# Reading a nanobody interface on an Erysipelotrichaceae transcriptional repressor

The surface this nanobody covered, on a transcriptional repressor from an Erysipelotrichaceae bacterium, combined two helical patches with a stretch of strand and loop. Structures and outcomes here were all computed, so every statement about binding is a prediction from a modeled interface.

Target sequence: MTYRNTKQRKDVYEVLKGLNKHLTADQVMDALTESNKKVGLATVYRSLNHLYEHQKIGRIVTHGITLYDGNPEPHDHLHCKICDKFFDVPRINNKESLNRIQEETGYSIDEYFITYEGICTNCKEK

Starting nanobody: QVQLVESGGGLVQPGRSLRLSCAASGYDFEYGNYAWYRQAPGKQRELVASIGYDGLTYYADSVKGRFTISRDNGKNTVYLQMNSLKPEDTAVYYCNVYGSNYWGQGTQVTVSS

Predicted starting complex, target first:
């Protein structure tokens, strides 16, 4: 791994890391440009995919478009139907609900992902 | 400087078709994510269709089955084929790099008898 590639990945990671960060590669590139760190879009994609493959960031697909998630820990999302943004939702213990579903259906459930449809706090204030 | 220029709007009768084009420049087109939005007078702008850099597409329920979004990386152009047009489709249509502040100036589509 060359010094240049490591620096570029660190710069990409710093833009994206954190809670409630869901960015396209375009948005990552724009943020880097505003910080005077000129990085081409192809390089941004390579850095994001490397970070995703190494579990440093997450990924969601919405409207046919990939958003990169700055929080790699397991969590769920709210999609705001007003502003179209995604917000992190913490996972609450669902053991009883999952057990009931498995008992009623007979399925074995290994994992789940929830995207809630609703309205974020900023859009509620309208 | 990223620029998006829409074309292909016009006045048509219900049931007819139009094809909108969005020419993009100043951008690495093949890696971009693109969307068409529309805004009718007095209404909020709404997402109509989108296409990712990998070719995955999305359509709003109101247009699904009638509209088709596509891209031609060789021409740096995104298209919206609009079939079976209804008066409810009357709006200004905007091309956008998804999730960004890069917008075209819009093209008017009017569906009226």
């Amino acid at each position: 791994m060359t010094y240049r590639n490591t620096k570029q990945r660190k710069d990409v990671y710093e833009v994206l890391k954190g809670l409630n960060k869901h960015l396209t590669a375009d948005q990552v590139m724009d943020a880097l440009t505003e910080s005077n760190k000129k990085v081409g879009l192809a390089t941004v994609y390579r850095s994001l995919n490397h970070l995703y493959e190494h579990q440093k960031i997450g990924r969601i697909v919405t409207h046919g478009i990939t958003l990169y998630d700055g929080n790699p820990e397991p969590h769920d999302h709210l999609h705001c139907k007003i502003c179209d943004k995604f917000f992190d939702v913490p996972r609450i213990n669902n053991k009883e609900s999952l057990n009931r579903i498995q008992e009623e259906t007979g399925y074995s459930i290994d994992e789940y992902f929830i995207t809630y449809e609703g309205i974020c706090t900023n859009c509620k204030e309208k | 400087q990223v620029q998006l220029v829409e074309s292909g709007g016009g006045l048509v009768q219900p049931g007819r078709s139009l094809r909108l084009s969005c020419a993009a420049s100043g951008y690495d087109f093949e890696y971009g994510n693109y969307a068409w939005y529309r805004q009718a007078p007095g209404k909020q702008r709404e997402l109509v269709a989108s296409i990712g850099y990998d070719g995955l597409t999305y359509y709003a329920d109101s247009v699904k089955g009638r509209f088709t979004i596509s891209r031609d990386n060789g021409k740096n152009t995104v298209y919206l084929q609009m079939n079976s047009l209804k008066p409810e489709d009357t709006a200004v249509y905007y091309c956008n790099v998804y999730g960004s502040n890069y917008w075209g100036q819009g093209t008017q589509v009017t569906v009226s008898s």

Numbering runs sequentially along each chain, with no antibody scheme. Each candidate was built on the baseline, meaning the best design up to that point, and compared with it.

## CDR1 and CDR2, from target Y45 to I65

The first candidate, E30D, shortened a CDR1 glutamate that had no steady contact with the target. It was predicted to behave as a compromised binder. No reliable bound pose emerged, and the contacts did not explain why.

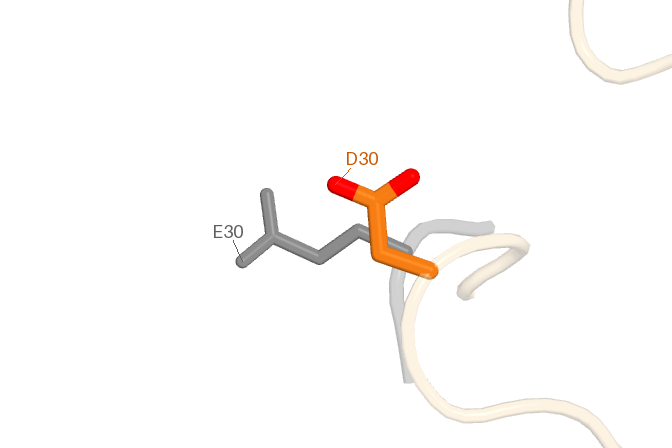
E30D with no target residue near enough to draw; in close-ups, old side chains are gray, new ones orange and target residues blue. Throughout, dashed lines are the polar contacts of just the one model drawn; the discussion ignores those that don't recur across predictions.

Y53D replaced a CDR2 tyrosine that rested against target Y45. The change was predicted to reduce affinity, and the complex could not be modeled with confidence. A charged carboxylate was probably a poor partner for that aromatic surface.

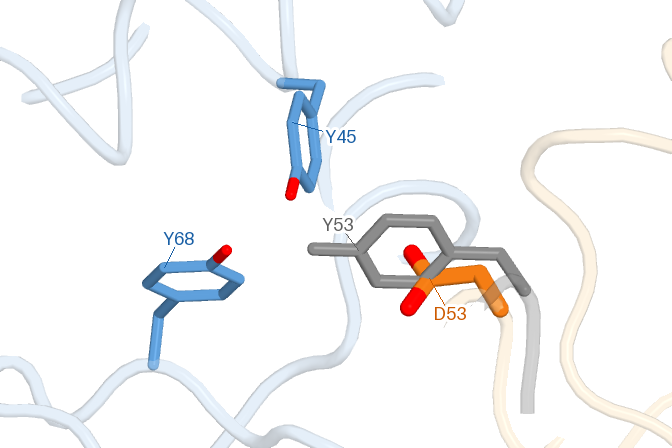
Y53D beside target Y45 and Y68.

G52L+Y58L+Y98F changed a CDR2 glycine that grazed target G64 and I65, a CDR2 tyrosine lying against target H63, and a CDR3 tyrosine that hydrogen-bonded to target H63 and leaned on I65. Predicted binding was worse, with no dependable pose. Crowding at position 52 or loss of the hydroxyl at 98 could have contributed, but neither was tested alone.

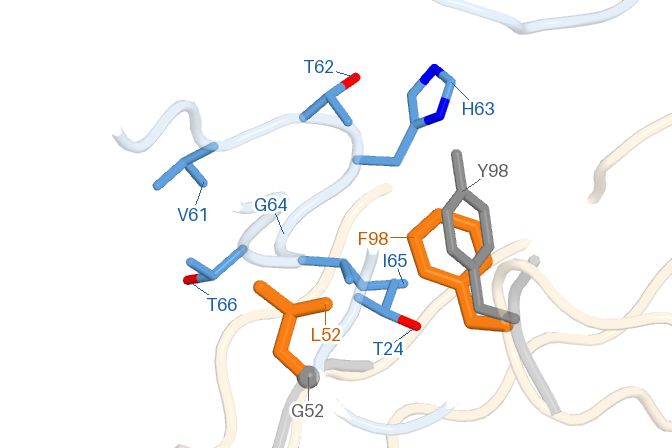
G52L and Y98F near target T24, H63, G64 and I65, overlaid on the baseline pose.

In Y31H+Y53F+Y58L, CDR1's Y31 had covered target L41, A42 and Y45 and made a backbone hydrogen bond to Y45. The other two tyrosines had met target Y45 and H63. The candidate came out as a weaker predicted binder of uncertain placement. Histidine offers less nonpolar surface than tyrosine, though the blame could lie with any of the three changes.

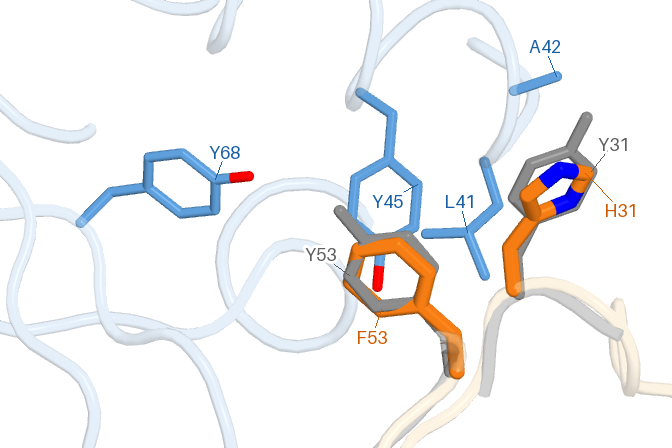
Y31H and Y53F near target L41, A42 and Y45, overlaid on the baseline pose.

N33S+Y53F+Y58L combined the same two CDR2 changes with a shorter residue at CDR1's N33, which had touched target I65. The set was classed as affinity-reducing in the prediction and gave no trustworthy pose. The shared CDR2 pair was a possible cause, as was serine's shorter reach.

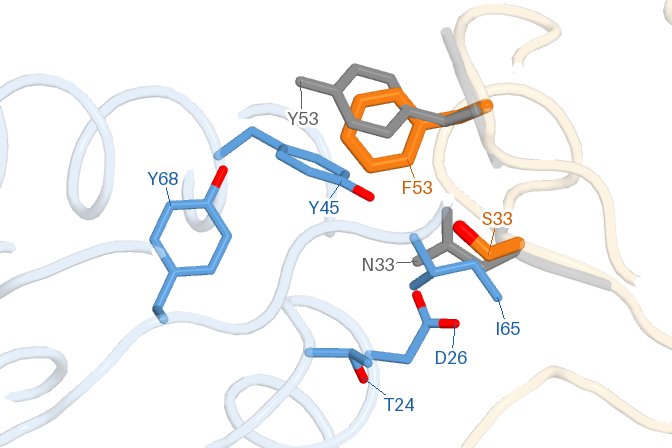
N33S and Y53F near target D26, Y45 and I65, overlaid on the baseline pose.

N33Y alone put a large ring where the asparagine had met target I65. Modeled binding was worse, and no pose was convincing. Tyrosine may have been too bulky for the space.

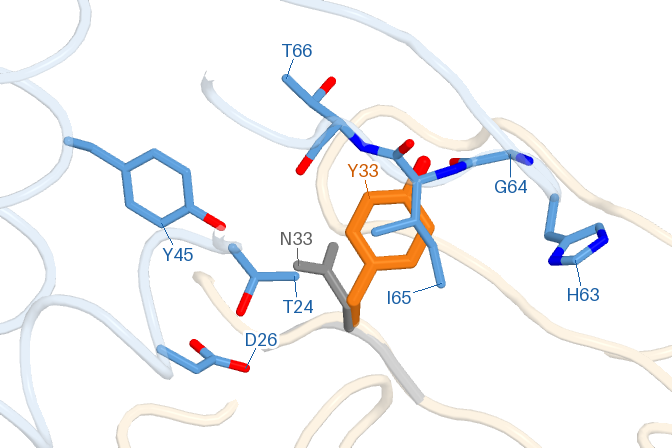
N33Y among target T24, D26, Y45 and I65, overlaid on the baseline pose.

## CDR3 at the helix carrying target D26

S100T added a methyl group to a CDR3 serine that only brushed target Q27. It was predicted to be a much improved binder and became the baseline. T100 lightly touched target D26, Q27 and D30, while binder N33 gained a hydrogen bond to target D26. Such faint contacts hardly explained so large a gain, but the branched threonine may have steadied the loop and helped its neighbors seat.

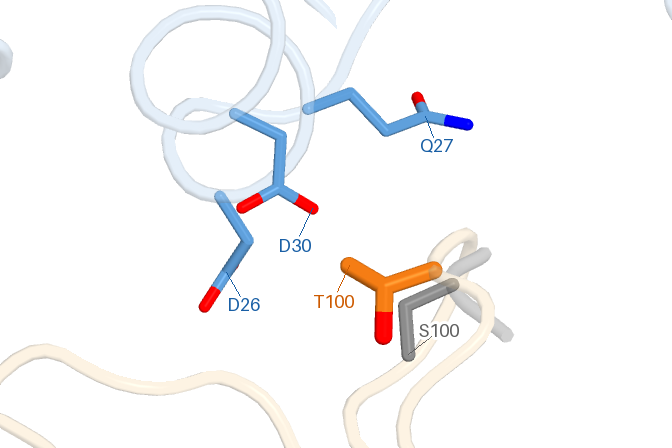
S100T beside target D26, Q27 and D30.

## The patch at target L41, A42 and Y45

With T100 in place, Y31K swapped the ring covering target L41, A42 and Y45 for a flexible, charged chain. The predicted effect was a large loss of affinity, with no reliable pose. Lysine probably could not reproduce the ring's broad contact with this mostly nonpolar patch.

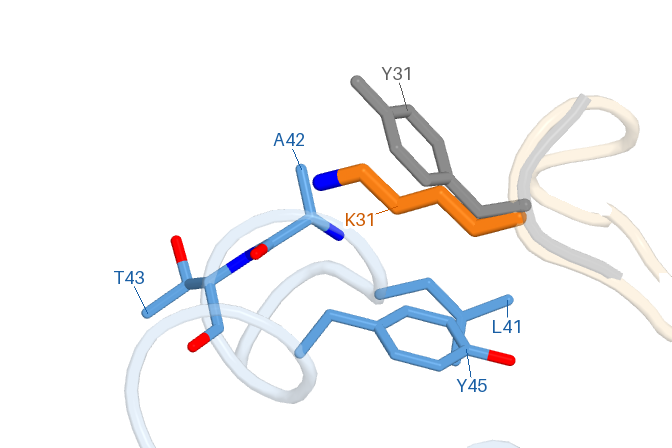
Y31K near target L41, A42 and Y45, overlaid on the baseline pose.

Y31R tried arginine against the same three target residues. Computed binding was far worse, and the placement was again uncertain. Arginine's flat but charged tip apparently did not substitute for an aromatic ring.

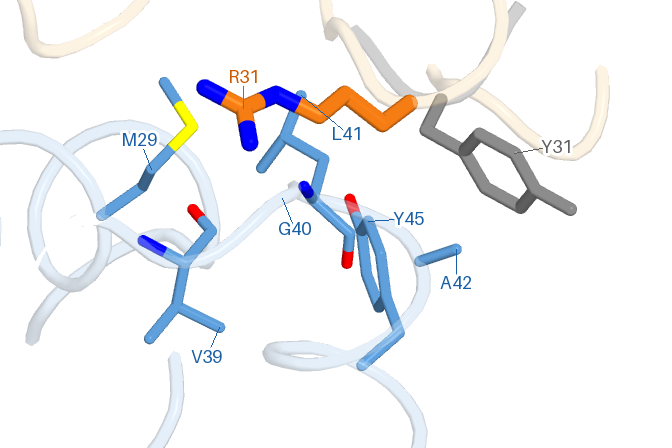
Y31R near target M29, L41, A42 and Y45, overlaid on the baseline pose.

Y31L+I51F+D54E changed that tyrosine along with two CDR2 residues, I51 and D54, which skimmed target I65 and G64 respectively. The candidate was predicted to be a badly compromised binder and lacked a credible pose. This was consistent with position 31 needing more than hydrophobicity, although the CDR2 changes confounded the test.

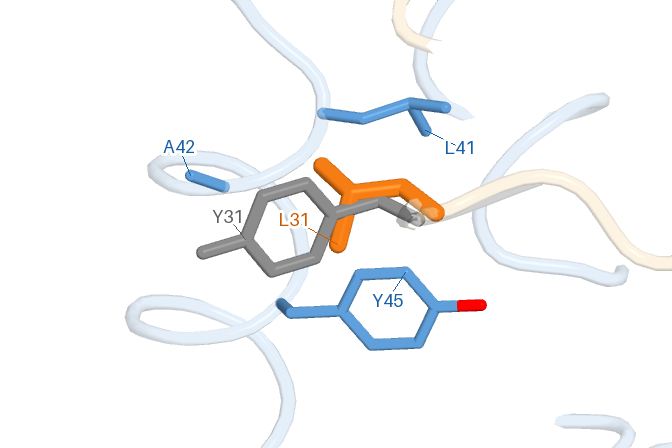
Y31L near target L41, A42 and Y45, overlaid on the baseline pose.

## Around target H63 and D84

Y98W enlarged a tyrosine that, in this baseline, lay against target T24 and I65 and hydrogen-bonded to target H63 and D84. It was predicted to lower affinity. Tryptophan kept the T24 and I65 contacts but made neither hydrogen bond, and framework residue L47 lost touch with target H63. The site seemed to suit a ring tipped with a hydroxyl.

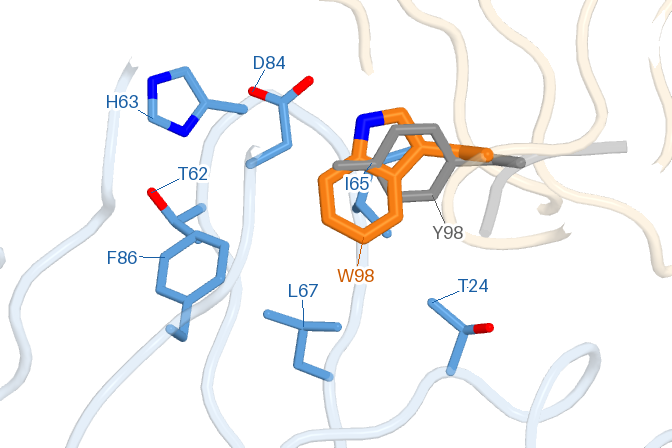
Y98W among target T24, H63, I65 and D84.

Y27W+Y58H+Y98L changed the same Y98, the Y58 beside target H63, and CDR1's Y27, which hydrogen-bonded to target D26 and nestled against M29 and L41. Predicted binding was far worse, with no well-defined pose. Removing hydrogen-bonding hydroxyls at both 27 and 98 was a plausible cause, though the changes could not be separated.

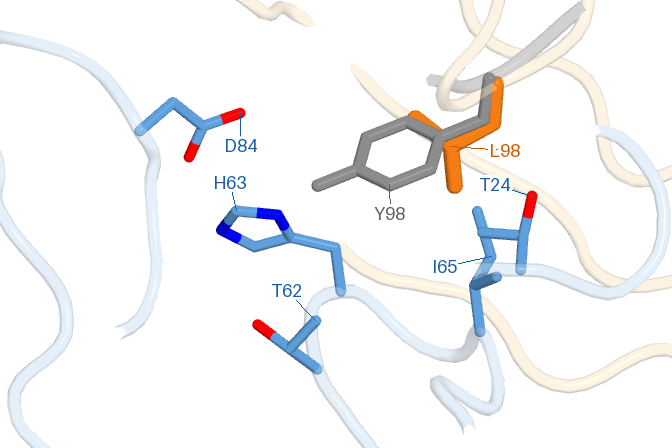
Y98L near target T24, H63, I65 and D84, overlaid on the baseline pose.

## CDR1 along the two helical patches

D28L replaced a CDR1 aspartate that sat against target L41. The model treated it as a much poorer binder and found no convincing pose. Leucine beside leucine might look attractive, but aspartate can accept hydrogen bonds from exposed backbone near the start of a helix, an ability that may have mattered here.

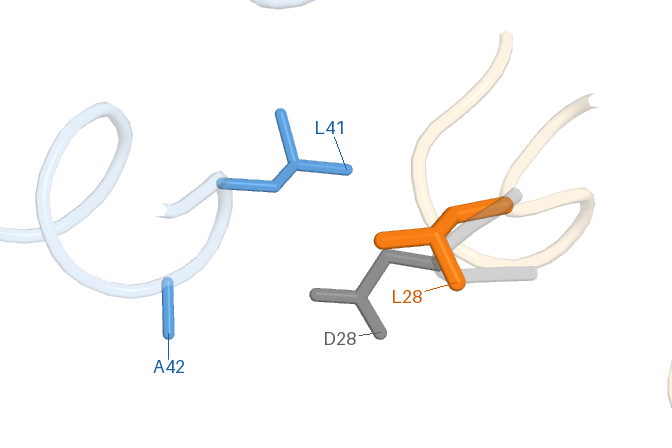
D28L beside target L41 and A42.

D28N+Y31H+N33S altered the aspartate by target L41, the tyrosine over target L41, A42 and Y45, and an asparagine that now hydrogen-bonded to target D26 and Y45 while touching I65. The prediction was strongly affinity-reducing, with the pose unresolved. Disturbing so much of CDR1 together probably cost several interactions, and no single change could be blamed.

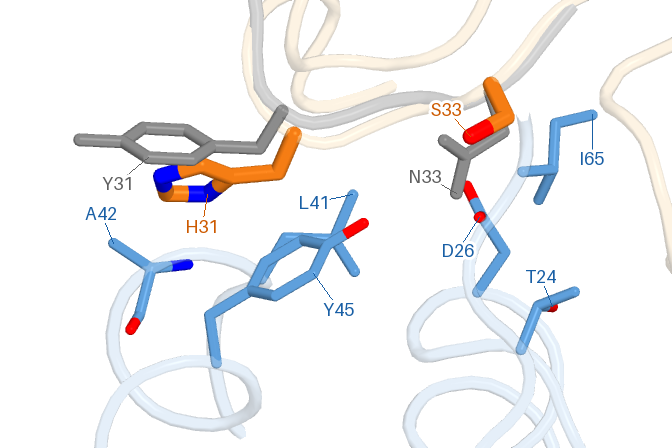
Y31H and N33S near target D26, L41, Y45 and I65, overlaid on the baseline pose.

Y27F+Y31S+G99L removed the hydroxyl that bonded to target D26, stripped the ring from target L41, A42 and Y45, and added bulk to a CDR3 glycine whose backbone bonded to target Q27. Binding was expected to be far worse, and no dependable pose appeared. Lost contacts or crowding could each have been responsible.

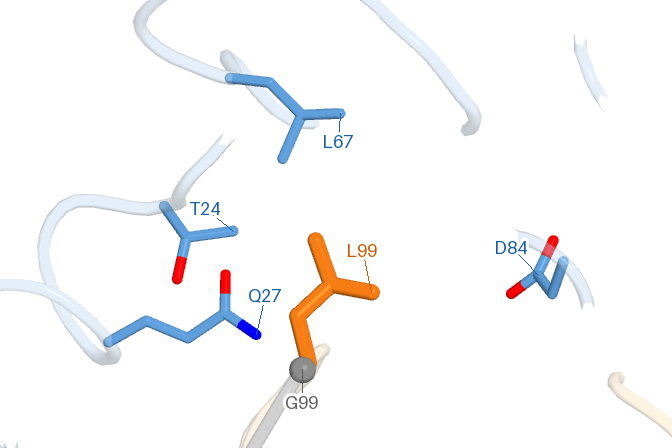
G99L near target T24, Q27 and D84, overlaid on the baseline pose.

## Tyrosines facing target Y45, H63 and D30

Y53V+Y58S+Y102N shrank the CDR2 tyrosines against target Y45 and H63, plus a CDR3 tyrosine that touched and hydrogen-bonded to target D30. The candidate was predicted to be an improved binder and became the baseline. V53 and S58 kept their predecessors' partners, while N102 only grazed target D30.

Binder Y98 traded its hydrogen bond with target H63 for close packing, and binder Y31 and N33 lost their hydrogen bonds to target Y45. Smaller side chains may have let the nanobody settle differently, but the contacts did not clearly explain the gain, and no one change could take the credit.

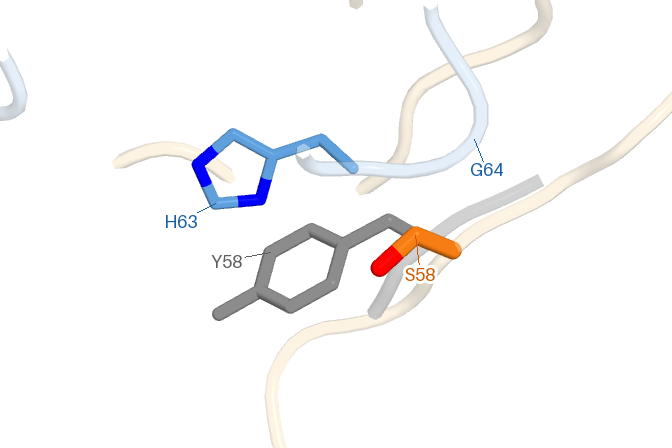
Y58S beside target H63 and G64.

## The resulting interface

The best design overall carried Y53V+Y58S+S100T+Y102N. It had a confidently modeled interface and was predicted to bind far better than the starting nanobody.

Final sequence: QVQLVESGGGLVQPGRSLRLSCAASGYDFEYGNYAWYRQAPGKQRELVASIGVDGLTSYADSVKGRFTISRDNGKNTVYLQMNSLKPEDTAVYYCNVYGTNNWGQGTQVTVSS

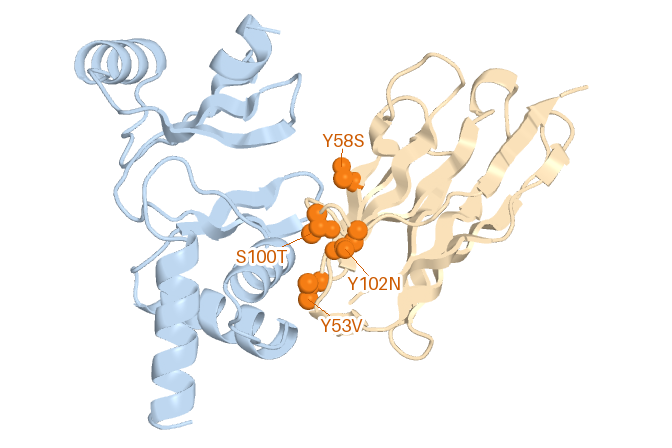
The final complex, with the target pale blue, the binder pale orange and side chains that differ from the start as orange spheres.

The predictions favored keeping CDR1 intact. That meant binder Y31 over target L41, A42 and Y45, binder Y27 and N33 hydrogen-bonding to target D26, and binder D28, which in the final model bonded to the backbone of target L41 and A42. In CDR3, they favored tyrosine at 98 reaching target D84, glycine at 99 beside target Q27, and threonine at 100, which ended up against target D26. The evidence for Y27 and G99 came only from combined changes.

Smaller, uncharged residues at binder positions 53, 58 and 102 were favored as a set, so aromatic rings were not needed everywhere. The predictions argued against positive charge at 31, aspartate at 30 or 53, leucine at 28, and larger rings at 33 or 98.